Student: The target is an acyl-CoA thioesterase from a Deltaproteobacteria bacterium: MDAFRHVNNVVYFRWFKIARIAYFEKLGAFKPLPDTTIGPILVETSARYLKALTYPDTISVGVKSIHFSPEKIEQRYLIVSQRKNYACTEGAATIFGYDYKSMKRATIPDQVLKAIEKLEKNH

The starting binder is a nanobody: QVQLQESGGGLVQAGGSLRLSCAASGHTSSIFAMGWFRQAPGKEREFVGAIILIAGTTSYADSVKDRFTISRDNAKNTVYLEMNNLKPEDTAVYYCAAELDFSISFTSPEDVDYWGQGTQVTVSS

This is the structural model for those sequences.
């Protein structure tokens, strides 16, 4: 965060990262299991800056999976200024299944897709 | 919060071997990759090698390839750096590093989420 005036763009991607990690921790999916080397891999991320944030502020970060299939998971992030009560930044990420032993793209396991579906329904 | 604790540094003669350890504690289930960086006096921290924890897949800087080996003890949340055929230019403070995100790019200090305190390795002629 730029301490003088505006939040640096790198800080927004760091907030997306924190939210993404917390999401997968809550999900409990992709944890190593005996006999599997498949986990998630972040292949694309982006931000759309709607309104500037200025210090000081308290922000909320929301994350949801808007698409999930054996091919990919697409997530959206929303950063909201609590002081100004408006959305200031939208983010997006594309996540594939990946076999880290062979270093090749892999199908997202069905147990992961079912866990995402359950998490998104209970929100 | 993750804490990283290195051990195993010291003084060794050129051609010798040394094994470093890094034990992770705290919220270790979130760690995606662990690895090693080093910093010689007057230089920037440089990548040495890393291991992706889910698969045990390793990568190394060209300068240490074939001399250094990274391994993991899954039960102890510990990674090791075995350094063989040490050279005076390997003299540095060695830092354990951890990354939480799902990227295979972890060769830059900017990608590191947690650092250890560092352990000195000195290779004498």
């Amino acid at each position: 965060m730029d301490a003088f005036r505006h939040v640096n763009n790198v800080v927004y991607f760091r907030w997306f990262k924190i939210a993404r990690i917390a999401y997968f921790e809550k999900l409990g999916a992709f944890k190593p299991l005996p006999d599997t080397t498949i986990g998630p891999i972040l292949v694309e991320t982006s931000a759309r800056y709607l309104k500037a944030l200025t210090y000081p502020d308290t922000i909320s970060v929301g994350v949801k999976s808007i698409h999930f299939s054996p091919e990919k998971i697409e997530q959206r992030y929303l950063i909201v200024s609590q002081r100004k009560n408006y959305a200031c930044t939208e983010g997006a990420a594309t996540i594939f299944g990946y076999d880290y032993k062979s270093m090749k793209r892999a199908t997202i396991p069905d147990q992961v897709l079912k866990a995402i579906e359950k998490l998104e329904k209970n929100h | 919060q993750v804490q990283l604790q290195e051990s195993g540094g010291g003084l060794v003669q050129a051609g010798g071997s040394l094994r470093l350890s890094c034990a992770a504690s705290g919220h270790t289930s979130s760690i995606f990759a662990m690895g090693w960086f080093r910093q010689a006096p007057g230089k920037e921290r440089e990548f040495v090698g890393a291991i992706i924890l889910i698969a045990g897949t390793t990568s190394y800087a060209d300068s240490v390839k074939d001399r250094f080996t990274i391994s993991r003890d899954n039960a102890k949340n510990t990674v090791y750096l075995e350094m063989n055929n040490l050279k005076p230019e390997d003299t540095a403070v060695y830092y354990c590093a951890a990354e939480l995100d799902f990227s295979i790019s972890f060769t830059s200090p900017e990608d590191v989420d947690y650092w250890g305190q560092g352990t000195q390795v000195t290779v004498s002629s």

How does it sit?

Tutor: Every structure and outcome here is computed rather than measured, with effects judged by scoring a predicted interface. Numbering runs sequentially along each chain, without an antibody scheme.

The binder's CDR1 Phe32 and CDR2 Ile52, Ile54, Ala55 and Thr57 gather around target Tyr100. In CDR3, Phe102 lies against target Phe24, Pro40 and Ile41, while Asp101 and Asp113 pair with target Arg20 and Lys17.

Student: What about changing binder leucine 100 to aspartate and aspartate 113 to tryptophan? The leucine touches target Ile21, and the aspartate pairs with Lys17.

Tutor: That is a large predicted loss, and the binder cannot be placed reliably. Giving up both a hydrophobic contact and a salt bridge may be why.

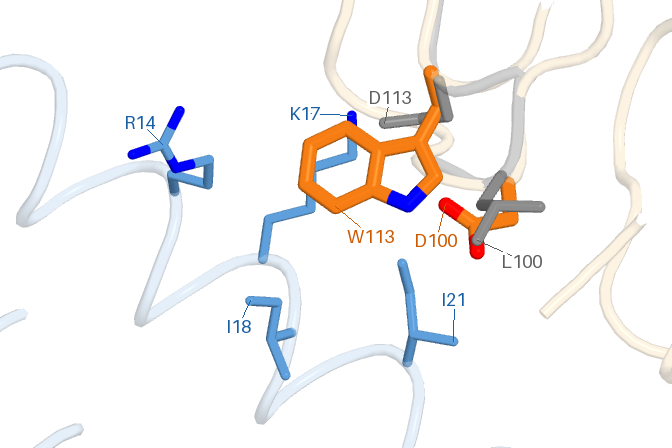
Leucine 100 to aspartate and aspartate 113 to tryptophan are overlaid on the earlier pose near target Lys17 and Ile21, with old side chains gray, new ones orange and target residues blue. Each close-up shows one of several predicted models, with close polar atoms joined by dashes; the discussion ignores those that don't recur across predictions.

Student: And serine 30 to asparagine with glycine 56 to aspartate? The CDR1 serine grazes target Ile21 and Glu25; the CDR2 glycine has no lasting contact.

Tutor: This variant is superior by the score and becomes the incumbent, the design to beat. Asn30 rests on both target residues and hydrogen-bonds to Glu25. That closer fit may help, though Asp56, still without a partner, could contribute.

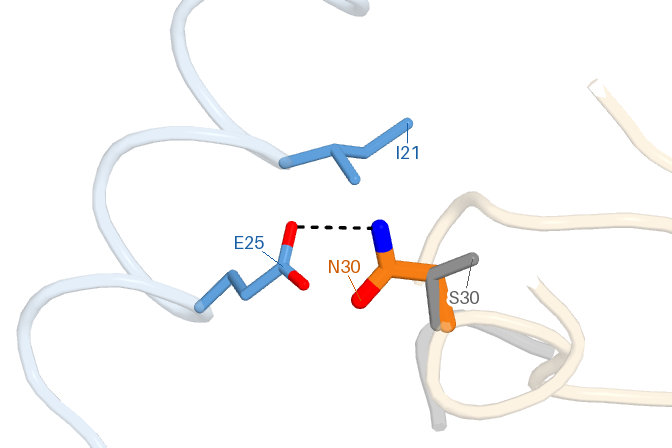
Serine 30 to asparagine is shown beside target Ile21 and Glu25.

Student: What about serine 105 to aspartate, at a CDR3 position with no consistent target contact?

Tutor: It is predicted to be advantageous and is kept. Asp105 finds no partner either, and binder Glu99 loses a salt bridge to target Lys17, so the contacts don't explain the gain.

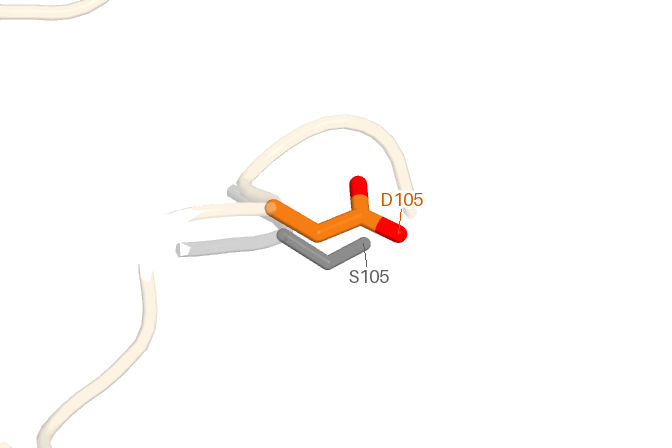
Serine 105 to aspartate has no target residue near enough to draw.

Student: Phenylalanine 32 to leucine with isoleucine 104 to valine? Both touch target Tyr100, and the CDR3 isoleucine also meets Ile41, Tyr98 and Met103.

Tutor: The pair is far inferior by the score. Leu32 still reaches target Tyr100, but Val104 loses Tyr98, and binder Asn30 leaves target Ile21. Smaller side chains probably fill this surface less well.

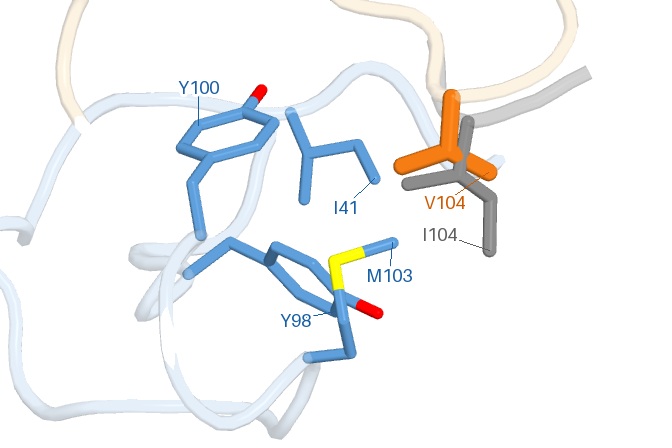
Isoleucine 104 to valine appears among target Ile41, Tyr98, Tyr100 and Met103.

Student: Suppose phenylalanine 32 to leucine comes with aspartate 113 to isoleucine, altering the partners of target Tyr100 and Lys17?

Tutor: That is predicted to be severely damaging. Leu32 only brushes the tyrosine, and Ile113 touches target Lys17 and Ile18 but cannot form a salt bridge. Binder Asn30 also loses its hydrogen bond. Either substitution could be responsible.

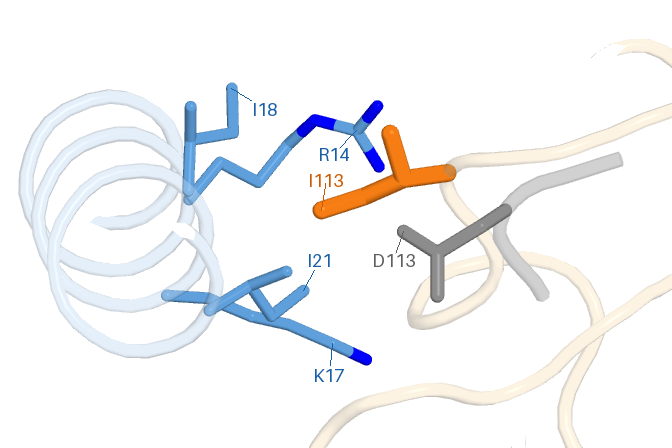
Aspartate 113 to isoleucine is drawn near target Lys17 and Ile18.

Student: How about asparagine 30 to aspartate and aspartate 101 to tyrosine? The first contacts target Ile21 and Glu25, the second Lys17 and Arg20.

Tutor: A large predicted loss follows. Asp30 puts a negative charge beside target Glu25, while Tyr101 trades the Arg20 salt bridge for contact with Pro40. Binder Phe102 also loses target Ile41 and its backbone hydrogen bond to Leu42. Poorer charge matching is a likely cause.

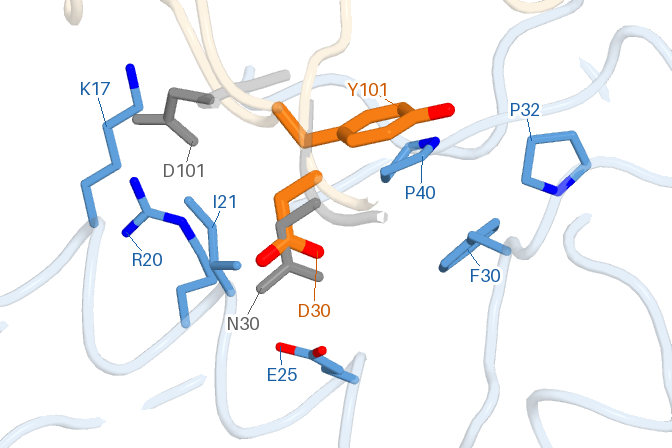
Asparagine 30 to aspartate and aspartate 101 to tyrosine appear with target Arg20, Glu25 and Pro40.

Student: Threonine 57 to isoleucine with serine 103 to tyrosine? The threonine hydrogen-bonds to target Tyr100's backbone and touches Met103; the CDR3 serine skims Tyr100.

Tutor: By the score, this is far inferior to the incumbent. Ile57 touches target Tyr100 but has no hydroxyl for that bond, and binder Tyr103 finds no stable contact. The missing bond or the added bulk may be responsible.

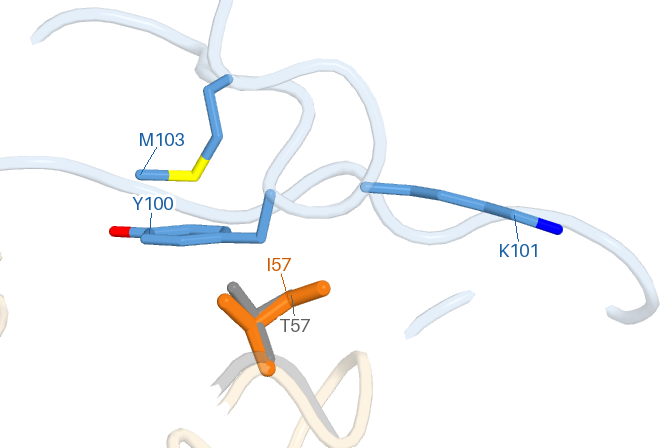
Threonine 57 to isoleucine is shown with target Tyr100, Lys101 and Met103.

Student: What of alanine 55 to glutamine? The alanine sits against target Thr37, Tyr100 and Lys101.

Tutor: It is predicted to be highly damaging, leaving no dependable pose. A space that suits a methyl group probably cannot take glutamine.

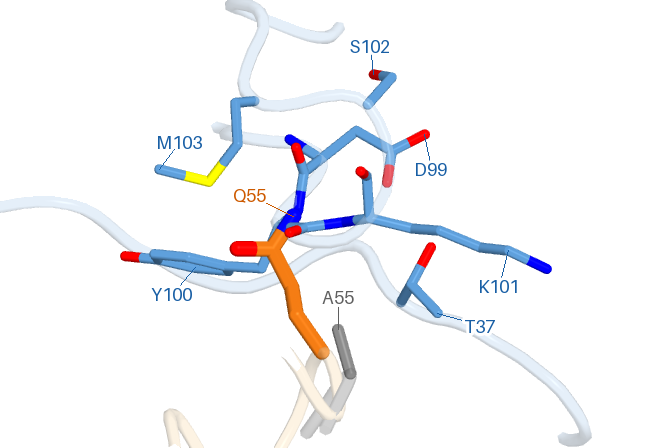
Alanine 55 to glutamine is overlaid on the earlier pose near target Thr37, Tyr100 and Lys101.

Student: And phenylalanine 102 to glycine? It contacts target Arg20, Phe24, Pro40 and Ile41, with a backbone bond to Leu42.

Tutor: The predicted loss is large. Gly102 makes only glancing contacts, presumably because the ring's space is left empty and the loop is looser.

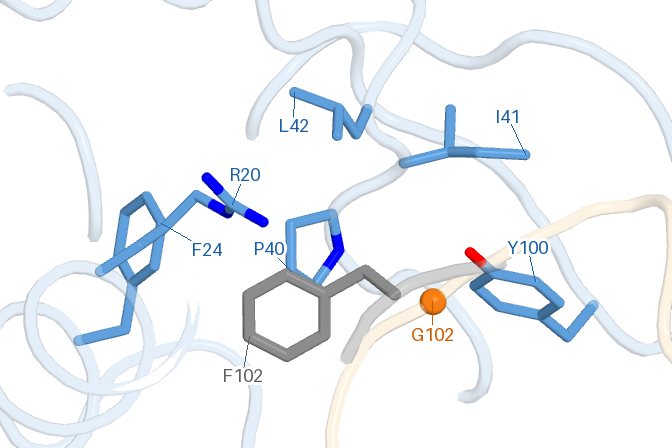
Phenylalanine 102 to glycine appears among target Arg20, Phe24, Pro40, Ile41 and Leu42.

Student: What does phenylalanine 32 to tryptophan do, next to target Tyr100?

Tutor: It is predicted to be tolerated, with essentially no change, so the incumbent stays. Trp32 keeps target Tyr100 and adds Pro40, suggesting room for a larger ring but little benefit.

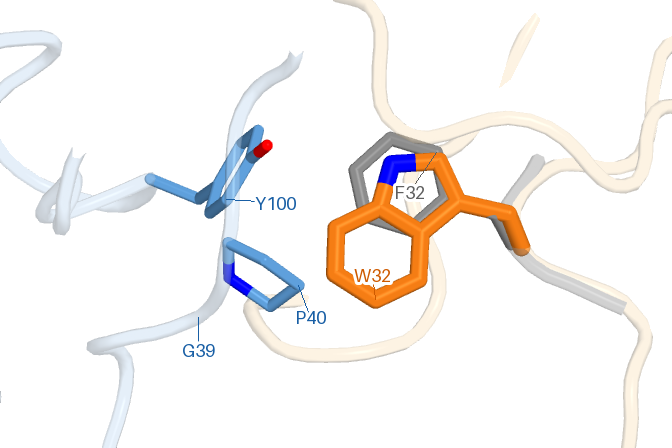
Phenylalanine 32 to tryptophan is drawn beside target Gly39, Pro40 and Tyr100.

Student: Isoleucine 54 to leucine with leucine 100 to isoleucine? The former touches target Thr37 and Tyr100, the latter Ile21.

Tutor: This variant is far inferior by the score. Leu54 adds target Ile38, but Ile100 scarcely reaches Ile21, and binder Ile104 loses target Tyr100 and Met103. Branching seems to matter even at equal size.

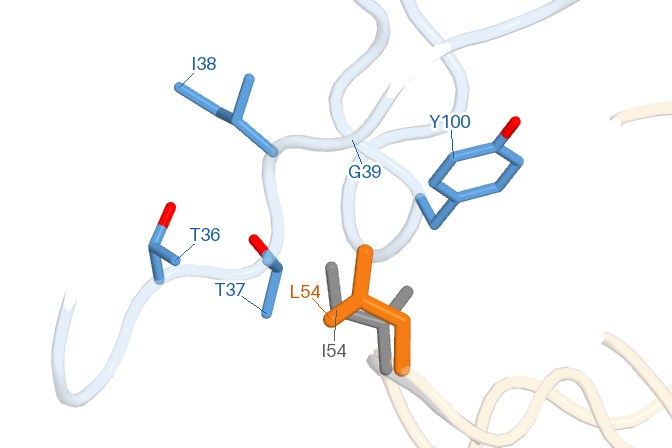
Isoleucine 54 to leucine is shown with target Thr37, Ile38 and Tyr100.

Student: What about aspartate 101 to isoleucine alone? The aspartate lies against target Lys17 and pairs with Arg20.

Tutor: It brings a large predicted loss. Ile101 meets target Ile21, Phe30 and Pro40 instead, and binder Phe102 loses Ile41 and the Leu42 bond. The salt bridge probably helps position the loop.

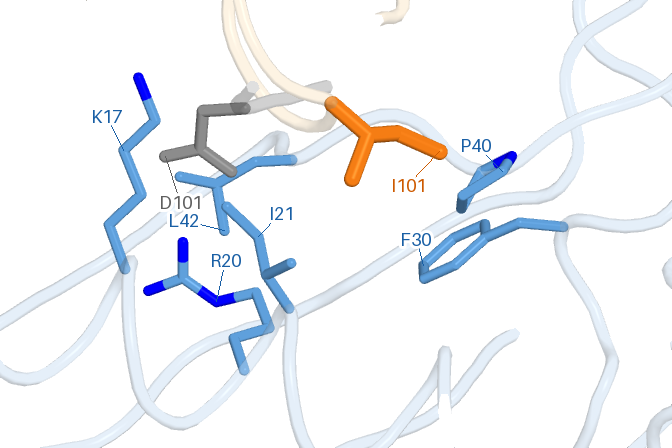
Aspartate 101 to isoleucine appears with target Arg20, Ile21, Phe30 and Pro40.

Student: And isoleucine 52 to aspartate, where the isoleucine leans on target Tyr100?

Tutor: That is predicted to be very damaging, and no reliable placement emerges. Burying a charge against the ring is probably costly.

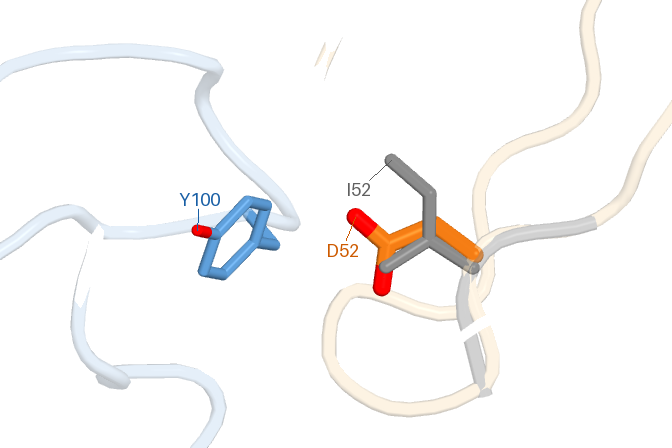
Isoleucine 52 to aspartate is overlaid on the earlier pose beside target Tyr100.

Student: Serine 29 to threonine with phenylalanine 32 to valine? In CDR1, the serine has a backbone hydrogen bond with target Lys31, and the phenylalanine meets Tyr100.

Tutor: Together they are far inferior by the score. Neither new residue holds a contact, and binder Phe102 and Ile104 lose some packing. Valine may be too short, though its effect is not isolated.

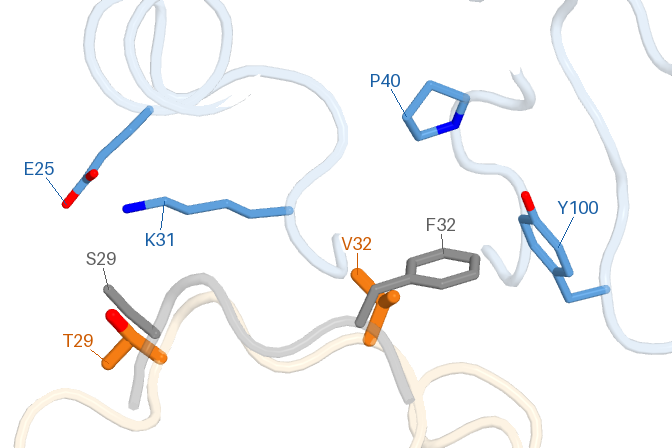
Serine 29 to threonine and phenylalanine 32 to valine are drawn with target Lys31 and Tyr100.

Student: Asparagine 30 to valine with serine 103 to glycine? The asparagine touches target Ile21 and hydrogen-bonds to Glu25; the serine grazes Tyr100.

Tutor: This is a predicted gain, and both enter the incumbent. Val30 keeps both contacts without the hydrogen bond, while Gly103 brushes target Ile41 and Tyr100. Binder Phe102 loses its bond to target Leu42, and Ile104 loses Ile41. Valine may suit the hydrophobic Ile21, or glycine may relax the loop.

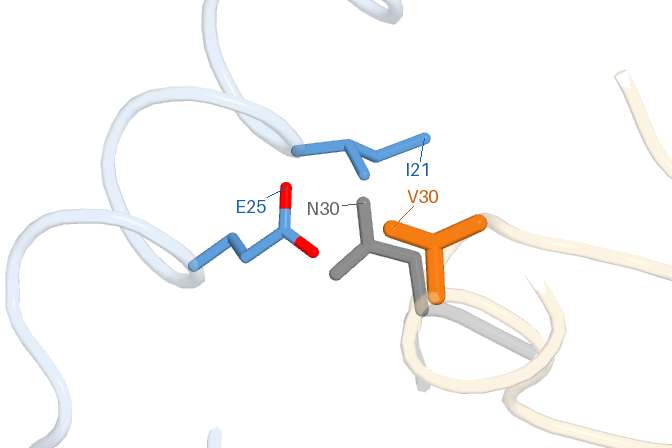
Asparagine 30 to valine is shown beside target Ile21 and Glu25.

Student: Aspartate 101 to threonine with phenylalanine 102 to methionine? The aspartate contacts target Lys17 and Arg20; the ring meets Arg20, Phe24, Pro40 and Ile41.

Tutor: The pair is predicted to be strongly damaging. Thr101 lacks the salt bridge, a plausible cause. Met102 keeps much of the packing and restores the backbone bond to target Leu42, apparently without compensating.

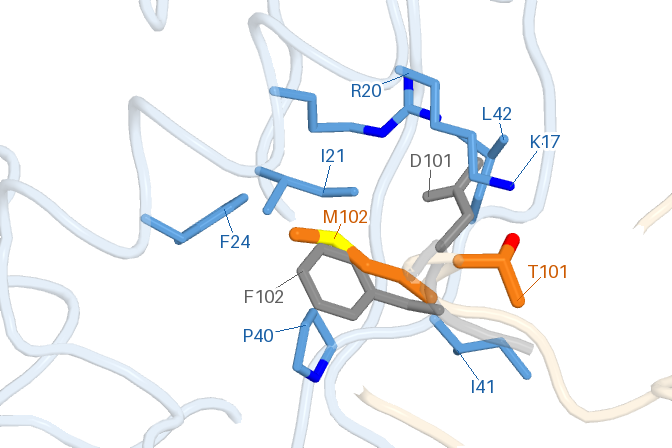
Aspartate 101 to threonine and phenylalanine 102 to methionine appear with target Arg20, Phe24, Pro40 and Leu42.

Student: Which design is best overall?

Tutor: The incumbent, with Val30, Asp56, Gly103 and Asp105, is far superior to the start by the score and has a confidently predicted interface: QVQLQESGGGLVQAGGSLRLSCAASGHTSVIFAMGWFRQAPGKEREFVGAIILIADTTSYADSVKDRFTISRDNAKNTVYLEMNNLKPEDTAVYYCAAELDFGIDFTSPEDVDYWGQGTQVTVSS

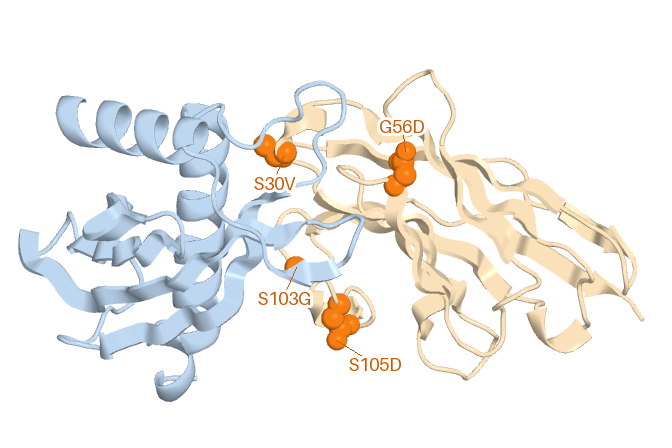
The final complex shows the target in pale blue and the binder in pale orange, with side chains that differ from the start as orange spheres.

Student: So what does this target want from a binder?

Tutor: The predictions favor enclosing target Tyr100 with an aromatic residue at binder position 32, hydrophobic Ile52, Ile54 and Ile104, a small Ala55 and hydrogen-bonding Thr57. They favor binder Phe102 against target Phe24 and Pro40, aspartates at 101 and 113 facing target Arg20 and Lys17, and binder Leu100 and Val30 on target Ile21. Single substitutions support the choices at 52, 55, 101 and 102; the others rest mainly on pairs.

They disfavor charge at binder position 52, bulk at 55, removing the ring at 102, giving up the aspartates' salt bridges, and probably an acid beside target Glu25. The predicted gains come from positions at the edge of the interface or outside it, with the central side chains left in place.